Student: The target is the sporulation protein YabP from Bacillota: MVEQGKGKRQELHLFQRKLLEISGVQNVESFDSEEFLLQTELGHLTIRGQNLHIKNLNLEQGLVSIEGLVNSLSYLEPGSHSSNKGFLGKLFR

The starting antibody Fv, numbered sequentially along each chain, is: VH: EVQLVQSGAEVKKPGSSVKVSCKASGGSISDVIVSWVRQAPGQGLEWMGGIIPTYGLPNYAQKFQGRVTITADESTSTAYMELSSLRSEDTAVYYCARQSNKGISVYIWGQGTLVTVSS VL: NFMLTQPHSVSESPGKTVTISCTRSSGSIGSRRVYWYQQRPGSAPTTVIYRDTERPSGVPDRFSGSIDSSSNSASLTISGLKTEDEADYYCQSNGGNMFHMVFGGGTKLTVL

Predicted starting complex, target first:
Amino acid sequence: MVEQGKGKRQELHLFQRKLLEISGVQNVESFDSEEFLLQTELGHLTIRGQNLHIKNLNLEQGLVSIEGLVNSLSYLEPGSHSSNKGFLGKLFR
Amino acid sequence: EVQLVQSGAEVKKPGSSVKVSCKASGGSISDVIVSWVRQAPGQGLEWMGGIIPTYGLPNYAQKFQGRVTITADESTSTAYMELSSLRSEDTAVYYCARQSNKGISVYIWGQGTLVTVSS
Amino acid sequence: NFMLTQPHSVSESPGKTVTISCTRSSGSIGSRRVYWYQQRPGSAPTTVIYRDTERPSGVPDRFSGSIDSSSNSASLTISGLKTEDEADYYCQSNGGNMFHMVFGGGTKLTVL
């Protein structure tokens, strides 16, 4: 299970909706207590929830752990012809 | 309520360094971004860099790469910005800012530190 | 890399409404959160809008933020202008990572 550089094998482990462990993260674009915006080789990943915070961060190994109540996770494919409304347009439903 | 208190104004000669401190009172600086932003007289806001103190993850604006060092000491709730090889154009007010404890991206700003670089 | 462009100055009479624009040069304005700061002379900036449209506690509801995808811009609208609103206003968004703050050039608001 050895990862070679950022953007290789990605896994998401969500424990009891309270702890989310993610591998294969290239960059954290922004975060706050309700939303994380992550860049990954498999697309942009939006995590929404309540009282979210970083528990662990190691971008050299592509690892991010998020603690808080997780409500949703959404991907946007890299290089696909998708509308910009995919991740920000969904914030106001 | 968290407040950020910065070190006092400094007068420096060209070629020297300055280290500005930013102490949080009423709260911790762990696991939030502490940002450094400067403002030259009559000019706008310019981002210099930031750090997440718990993880020691500094990130610098390319313009300052090699001259700026951002550090933090969690035990004293204090962040630091050191700028080396000072020039007259580095004369500015230096601000620290951090996100609130509730994870809102609202920044709480320090009072600013005037650094004057003159011969 | 992108820039945020604001008008250099705006002015309006007390009681009226002003809108300050913040136009993003490349990429969608909606791809990142937009923040607005007020800075009175001699003072540190304070946040008046965060995450596009939200007001911090203590900020009057006559301050509002909006996003316009068609012009690729954000706006700060101040209604019922008061002389105390006279200040510089900056928009800000995140750049290539969570640390990178990109500021607009600032707008001087004069209340005449």

Tutor: All structures and outcomes here are predictions, with no measured affinities behind them.

Student: The first round is heavy Q99R, in CDR-H3, where the glutamine only grazes target F31. How does arginine fare?

Tutor: It scores far above the start and becomes the current lead. The arginine packs against target F31 and hydrogen-bonds to its backbone. The pose also shifts: heavy N101 now lies against target H53 and I54 and bonds to the I54 backbone, while heavy Y55 loses its bond to the backbone of target N56. The longer side chain probably anchors the loop, helping it engage more of the target.

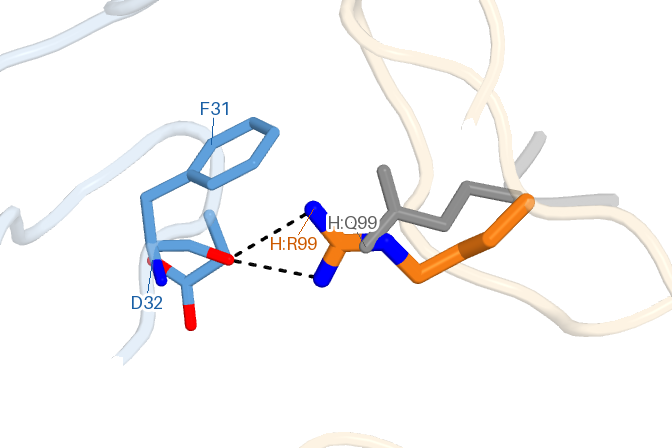
Heavy Q99R beside target F31 and D32, with the old side chain gray, the new one orange and target residues blue. Only one of the repeated predictions is pictured each time, with dashes for its possible hydrogen bonds; a bond that most other predictions lack is treated as absent in the text.

Student: In the same loop, heavy G103 brushes target S33. What does G103P do?

Tutor: That variant scores far below the current lead. No reliable pose emerges, so there are no new contacts to interpret. Proline restricts the backbone and removes an amide hydrogen, and the loop may need the freedom or small size of glycine.

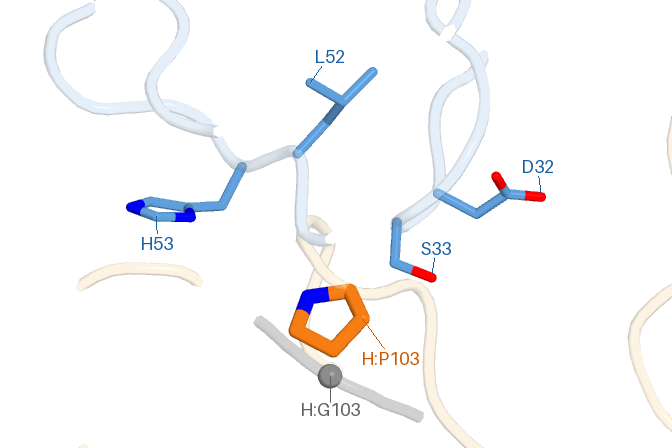
Heavy G103P overlaid on the earlier pose, with target D32, S33, L52 and H53.

Student: Heavy Y55, in CDR-H2, rests on target I54, N56 and L57 and hydrogen-bonds to the K55 backbone. What about Y55I?

Tutor: It scores below the lead, so tyrosine stays. Isoleucine keeps only the contact with target L57. Elsewhere, light R32 gains packing against target E29, and light M98 against target I54, evidently without making up the loss. A short, branched side chain probably cannot cover this strand as a flat ring does.

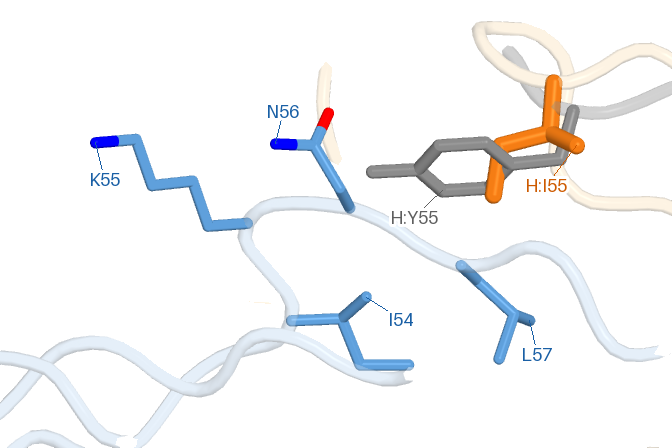
Heavy Y55I with target I54, K55, N56 and L57.

Student: Heavy R99 contacts target F31 through packing and a bond to its backbone. How does R99W compare?

Tutor: The two score about level, and the lead keeps arginine. Tryptophan preserves both interactions and also touches target D32. Heavy S105 gains contact with target D32 and a bond to the S33 backbone, while light R33 loses its salt bridge to target D32. This suggests that heavy position 99 needs reach and a hydrogen-bond donor more than a positive charge.

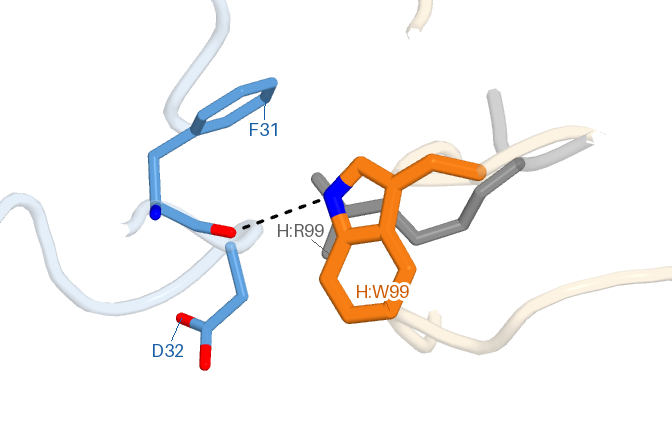
Heavy R99W with target F31 and D32.

Student: What happens with light R33N, at the CDR-L1 arginine that forms that salt bridge with target D32?

Tutor: The design scores far below the current lead and cannot be placed on the target with confidence. Asparagine is shorter and neutral, so the likely cost is the loss of charge pairing with an acidic part of the target. The previous round loses this bridge without a penalty, but it retains the light-chain arginine and adds other contacts.

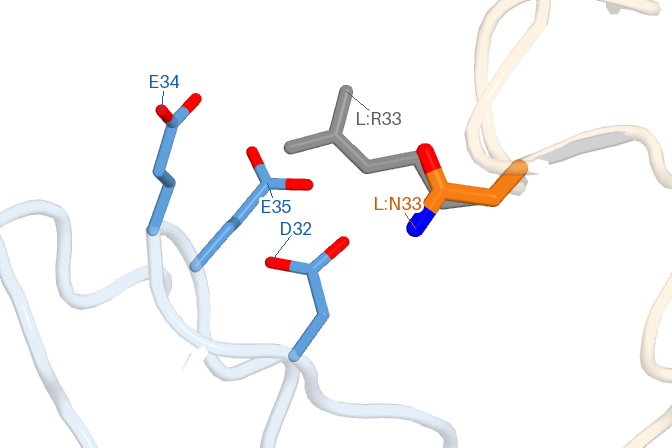
Light R33N superimposed on the earlier pose, with target D32, E34 and E35.

Student: Next comes heavy K102Y/light M98L. The lysine lies against target H53. The methionine, in CDR-L3, packs against target V28 and F31, and its backbone pairs with those of V28 and E29. What is the result?

Tutor: Together they score far below the lead, and neither is kept. The predicted pose is too uncertain to read. Tyrosine may be too bulky in its loop, or branched leucine may fit less well than flexible methionine, but this round cannot separate the two changes.

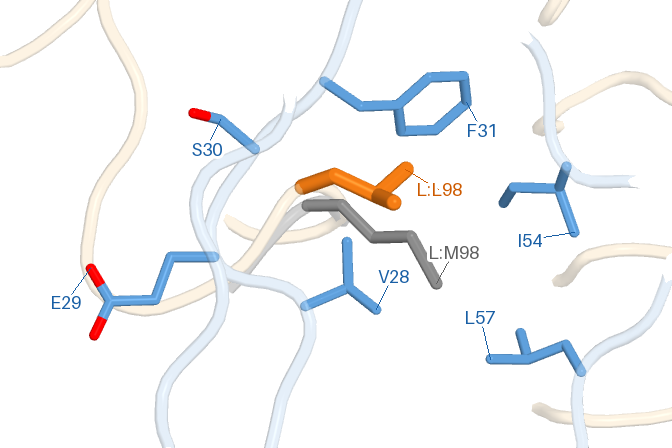
Light M98L overlaid on the earlier pose, with target V28, E29, S30, F31, I54 and L57.

Student: Back at heavy G103, with its faint contact to target S33, how does G103K do?

Tutor: Far below the lead is where it scores, again without a dependable pose. Since flexible lysine fares as poorly as rigid proline, the explanation probably lies in glycine itself. The loop may need backbone angles that other residues disfavor, or there may be no room for a side chain.

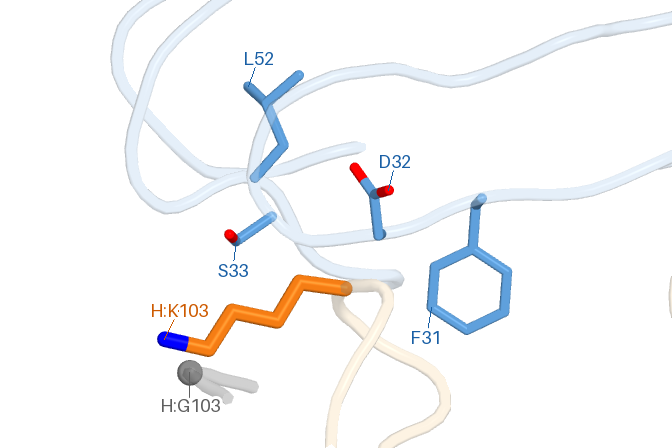
Heavy G103K placed on the earlier pose, with target F31, D32, S33 and L52.

Student: Heavy N101 touches target H53 and I54 and hydrogen-bonds to the I54 backbone. What comes of N101Y?

Tutor: It scores far below the current lead. The ring packs against target F31 and I54, but the hydrogen bond and the H53 contact are gone. Asparagine's compact amide seems to suit this exposed backbone in a way that hydrophobic contact cannot replace.

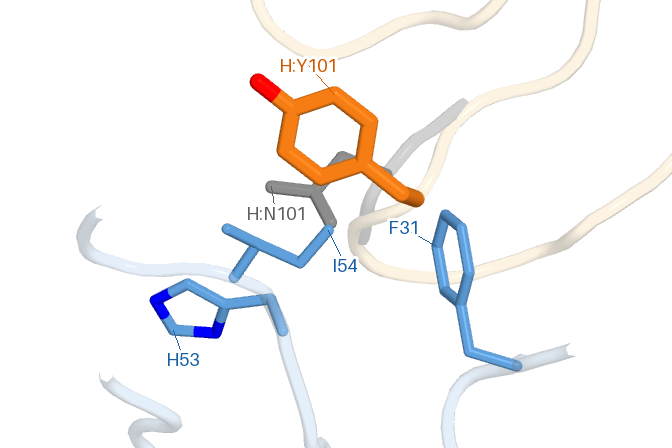
Heavy N101Y with target F31, H53 and I54.

Student: And light S26Y, at a CDR-L1 serine with no consistent target contact?

Tutor: It scores about the same as the lead, which stays as it is. Tyrosine finds no lasting contact either, so this position probably lies too far from the target for the larger side chain to matter.

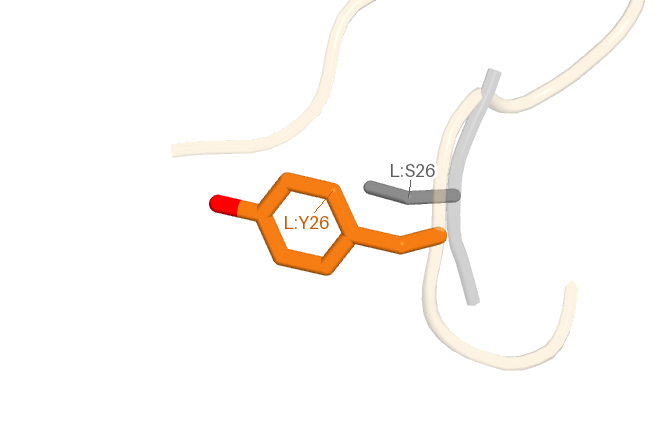
Light S26Y, with no target residue near enough to draw.

Student: What about heavy Y55F? The tyrosine still sits on target I54, N56 and L57 and bonds to the K55 backbone.

Tutor: Phenylalanine scores above tyrosine, and this variant becomes the current lead. The hydrogen bond disappears, but the ring packs along target I54, K55, N56 and L57. Light M98 also reaches target I54, and light S28 meets target S82. Alongside the isoleucine result, this suggests that the aromatic ring is what counts, and that it may settle better without the hydroxyl.

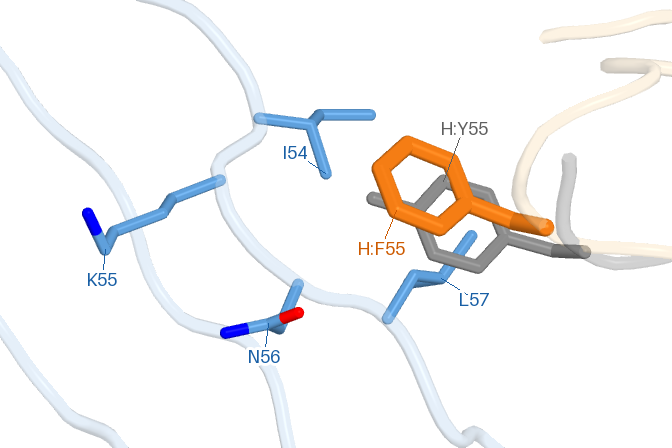
Heavy Y55F with target I54, K55, N56 and L57.

Student: Nearby in CDR-H2, heavy L57 has no stable contact with the target. How does L57E fare?

Tutor: It scores roughly even with the lead and is not adopted. The glutamate ends up near target E60, which is also negative, and light S28 loses its contact with target S82. Any repulsion appears mild, but the new side chain finds no favorable partner.

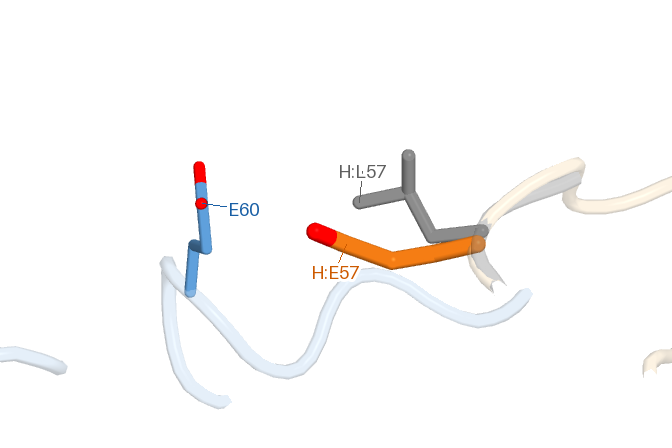
Heavy L57E with target E60.

Student: Heavy P58 also lacks a regular target contact. What does heavy L57E/P58K give?

Tutor: The pair scores above the current lead, and both changes carry forward. Heavy E57 now packs against target L57 and L59 and hydrogen-bonds to the L59 backbone. Heavy K58 makes no persistent contact, and heavy N101 loses touch with target H53. Because glutamate alone makes little difference, replacing proline may free the loop to position it. P58K is not tested alone, so its separate effect is unknown.

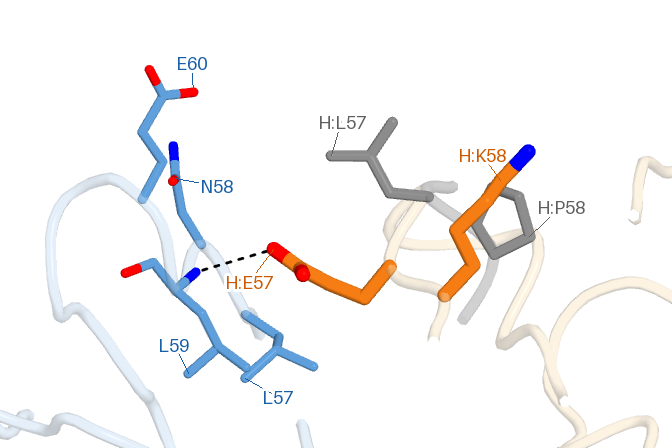
Heavy L57E/P58K with target L57, N58, L59 and E60.

Student: In this lead, heavy N101 contacts target I54 and bonds to its backbone. How does N101Y do in this setting?

Tutor: It scores below the lead, so asparagine remains. Tyrosine again lies against target F31 and I54 without the hydrogen bond, and light M98 loses its contact with target I54. The drop is smaller than before, but seeing one in both backgrounds supports the idea that the bond to the backbone matters.

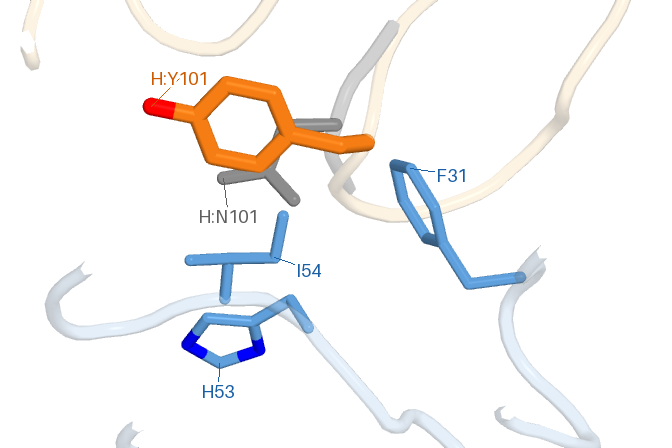
Heavy N101Y beside target F31, H53 and I54.

Student: What about light G27F/S31K, in CDR-L1? The glycine has no consistent contact, and the serine just skims target L37.

Tutor: This scores on a par with the lead, and neither change is retained. Phenylalanine finds no steady partner, while lysine only brushes target S30, E35 and L37. Light I29 gains packing against target H44 and L76, so added contacts need not bring a predicted benefit.

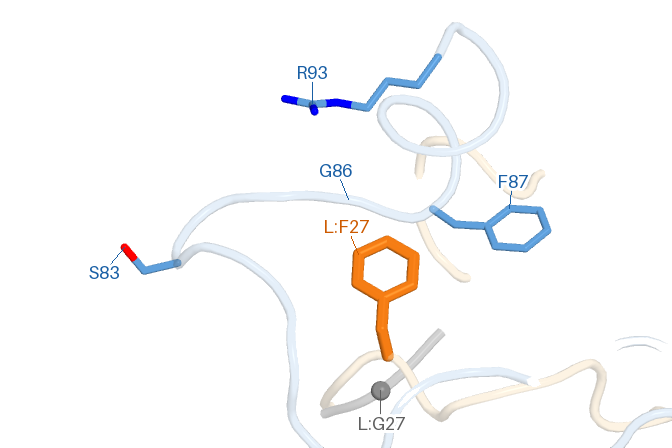
Light G27F with target S83, G86, F87 and R93.

Student: Light G96, in CDR-L3, uses its backbone to hydrogen-bond with target N27. What does G96T do?

Tutor: Threonine scores about level with glycine, leaving the lead unchanged. The same bond persists, presumably because it needs no particular side chain. Unlike heavy G103, this glycine appears replaceable, at least by threonine.

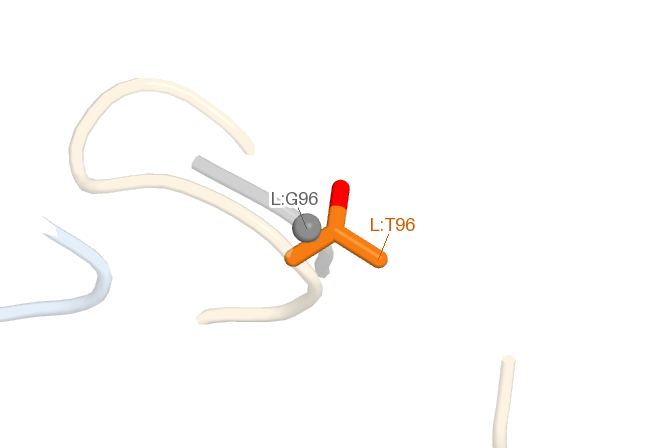
Light G96T, with no target residue close enough to be shown.

Student: How about light G27H/M98D? The glycine has no steady partner. The methionine packs against target V28, F31 and I54, with backbone bonds to V28 and E29.

Tutor: The combination scores far below the current lead and is dropped. Histidine touches target S82. Aspartate keeps the backbone pairing, contacts target S30 and F31 and bonds to the F31 backbone, but the packing against V28 and I54 is lost. Putting a charge among hydrophobic residues is the likelier cause, especially as light position 27 accepts phenylalanine in another pair, though neither change is isolated.

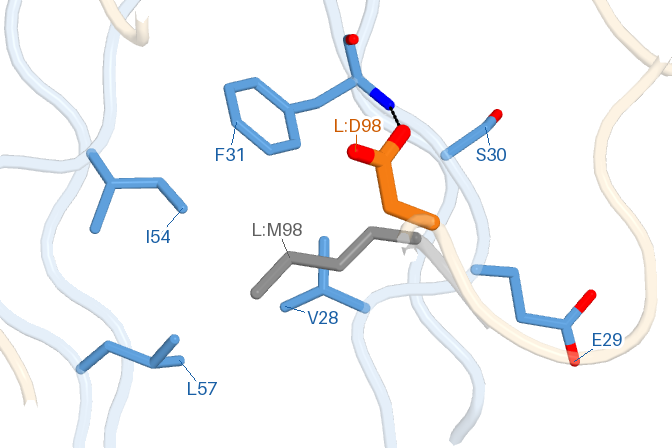
Light M98D with target V28, E29, S30, F31, I54 and L57.

Student: Which design ranks highest overall?

Tutor: The one carrying heavy Y55F/L57E/P58K/Q99R, with the light chain unchanged. It scores far above the start, and its interface is predicted with confidence. Its sequence is: VH: EVQLVQSGAEVKKPGSSVKVSCKASGGSISDVIVSWVRQAPGQGLEWMGGIIPTFGEKNYAQKFQGRVTITADESTSTAYMELSSLRSEDTAVYYCARRSNKGISVYIWGQGTLVTVSS VL: NFMLTQPHSVSESPGKTVTISCTRSSGSIGSRRVYWYQQRPGSAPTTVIYRDTERPSGVPDRFSGSIDSSSNSASLTISGLKTEDEADYYCQSNGGNMFHMVFGGGTKLTVL

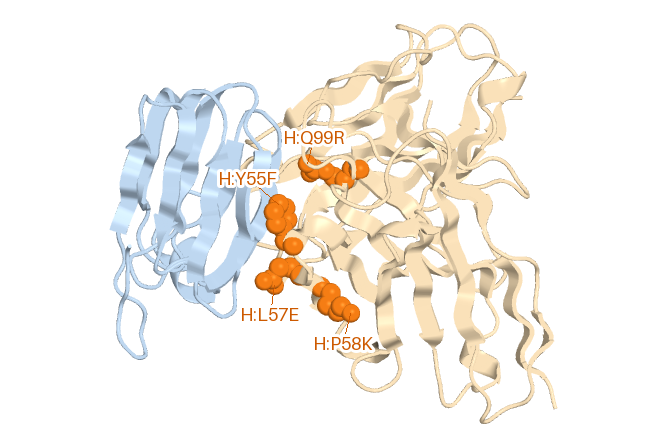
The whole final complex, with the target pale blue, the binder pale orange and side chains that differ from the start as orange spheres.

Student: What does this target want from a binder?

Tutor: The predictions favor hydrophobic packing combined with hydrogen bonds to exposed target backbone. Target F31 is central, met by heavy I33, light M98 and a long hydrogen-bond donor at heavy 99, either arginine or tryptophan. Along target I54 to L57, they favor an aromatic ring at heavy 55, with phenylalanine ahead of tyrosine. A compact amide at heavy 101 bonds to the backbone of target I54, while heavy K102 rests on target H53. Heavy E57, when paired with heavy K58, extends the interface to target L59.

On the light chain, the modelled interface sets positive R32, R33 and R51 against target E29, D32 and E34, respectively. The CDR-L3 backbone bonds to target N27, V28 and E29, with methionine at light 98 supplying flexible, nonpolar packing.

The predictions disfavor proline or lysine at heavy 103, tyrosine at heavy 101, isoleucine at heavy 55 and asparagine at light 33. Replacing light M98 or heavy K102 also looks risky, although that evidence comes only from paired changes. Extra bulk at light 26 and 27 brings no predicted gain.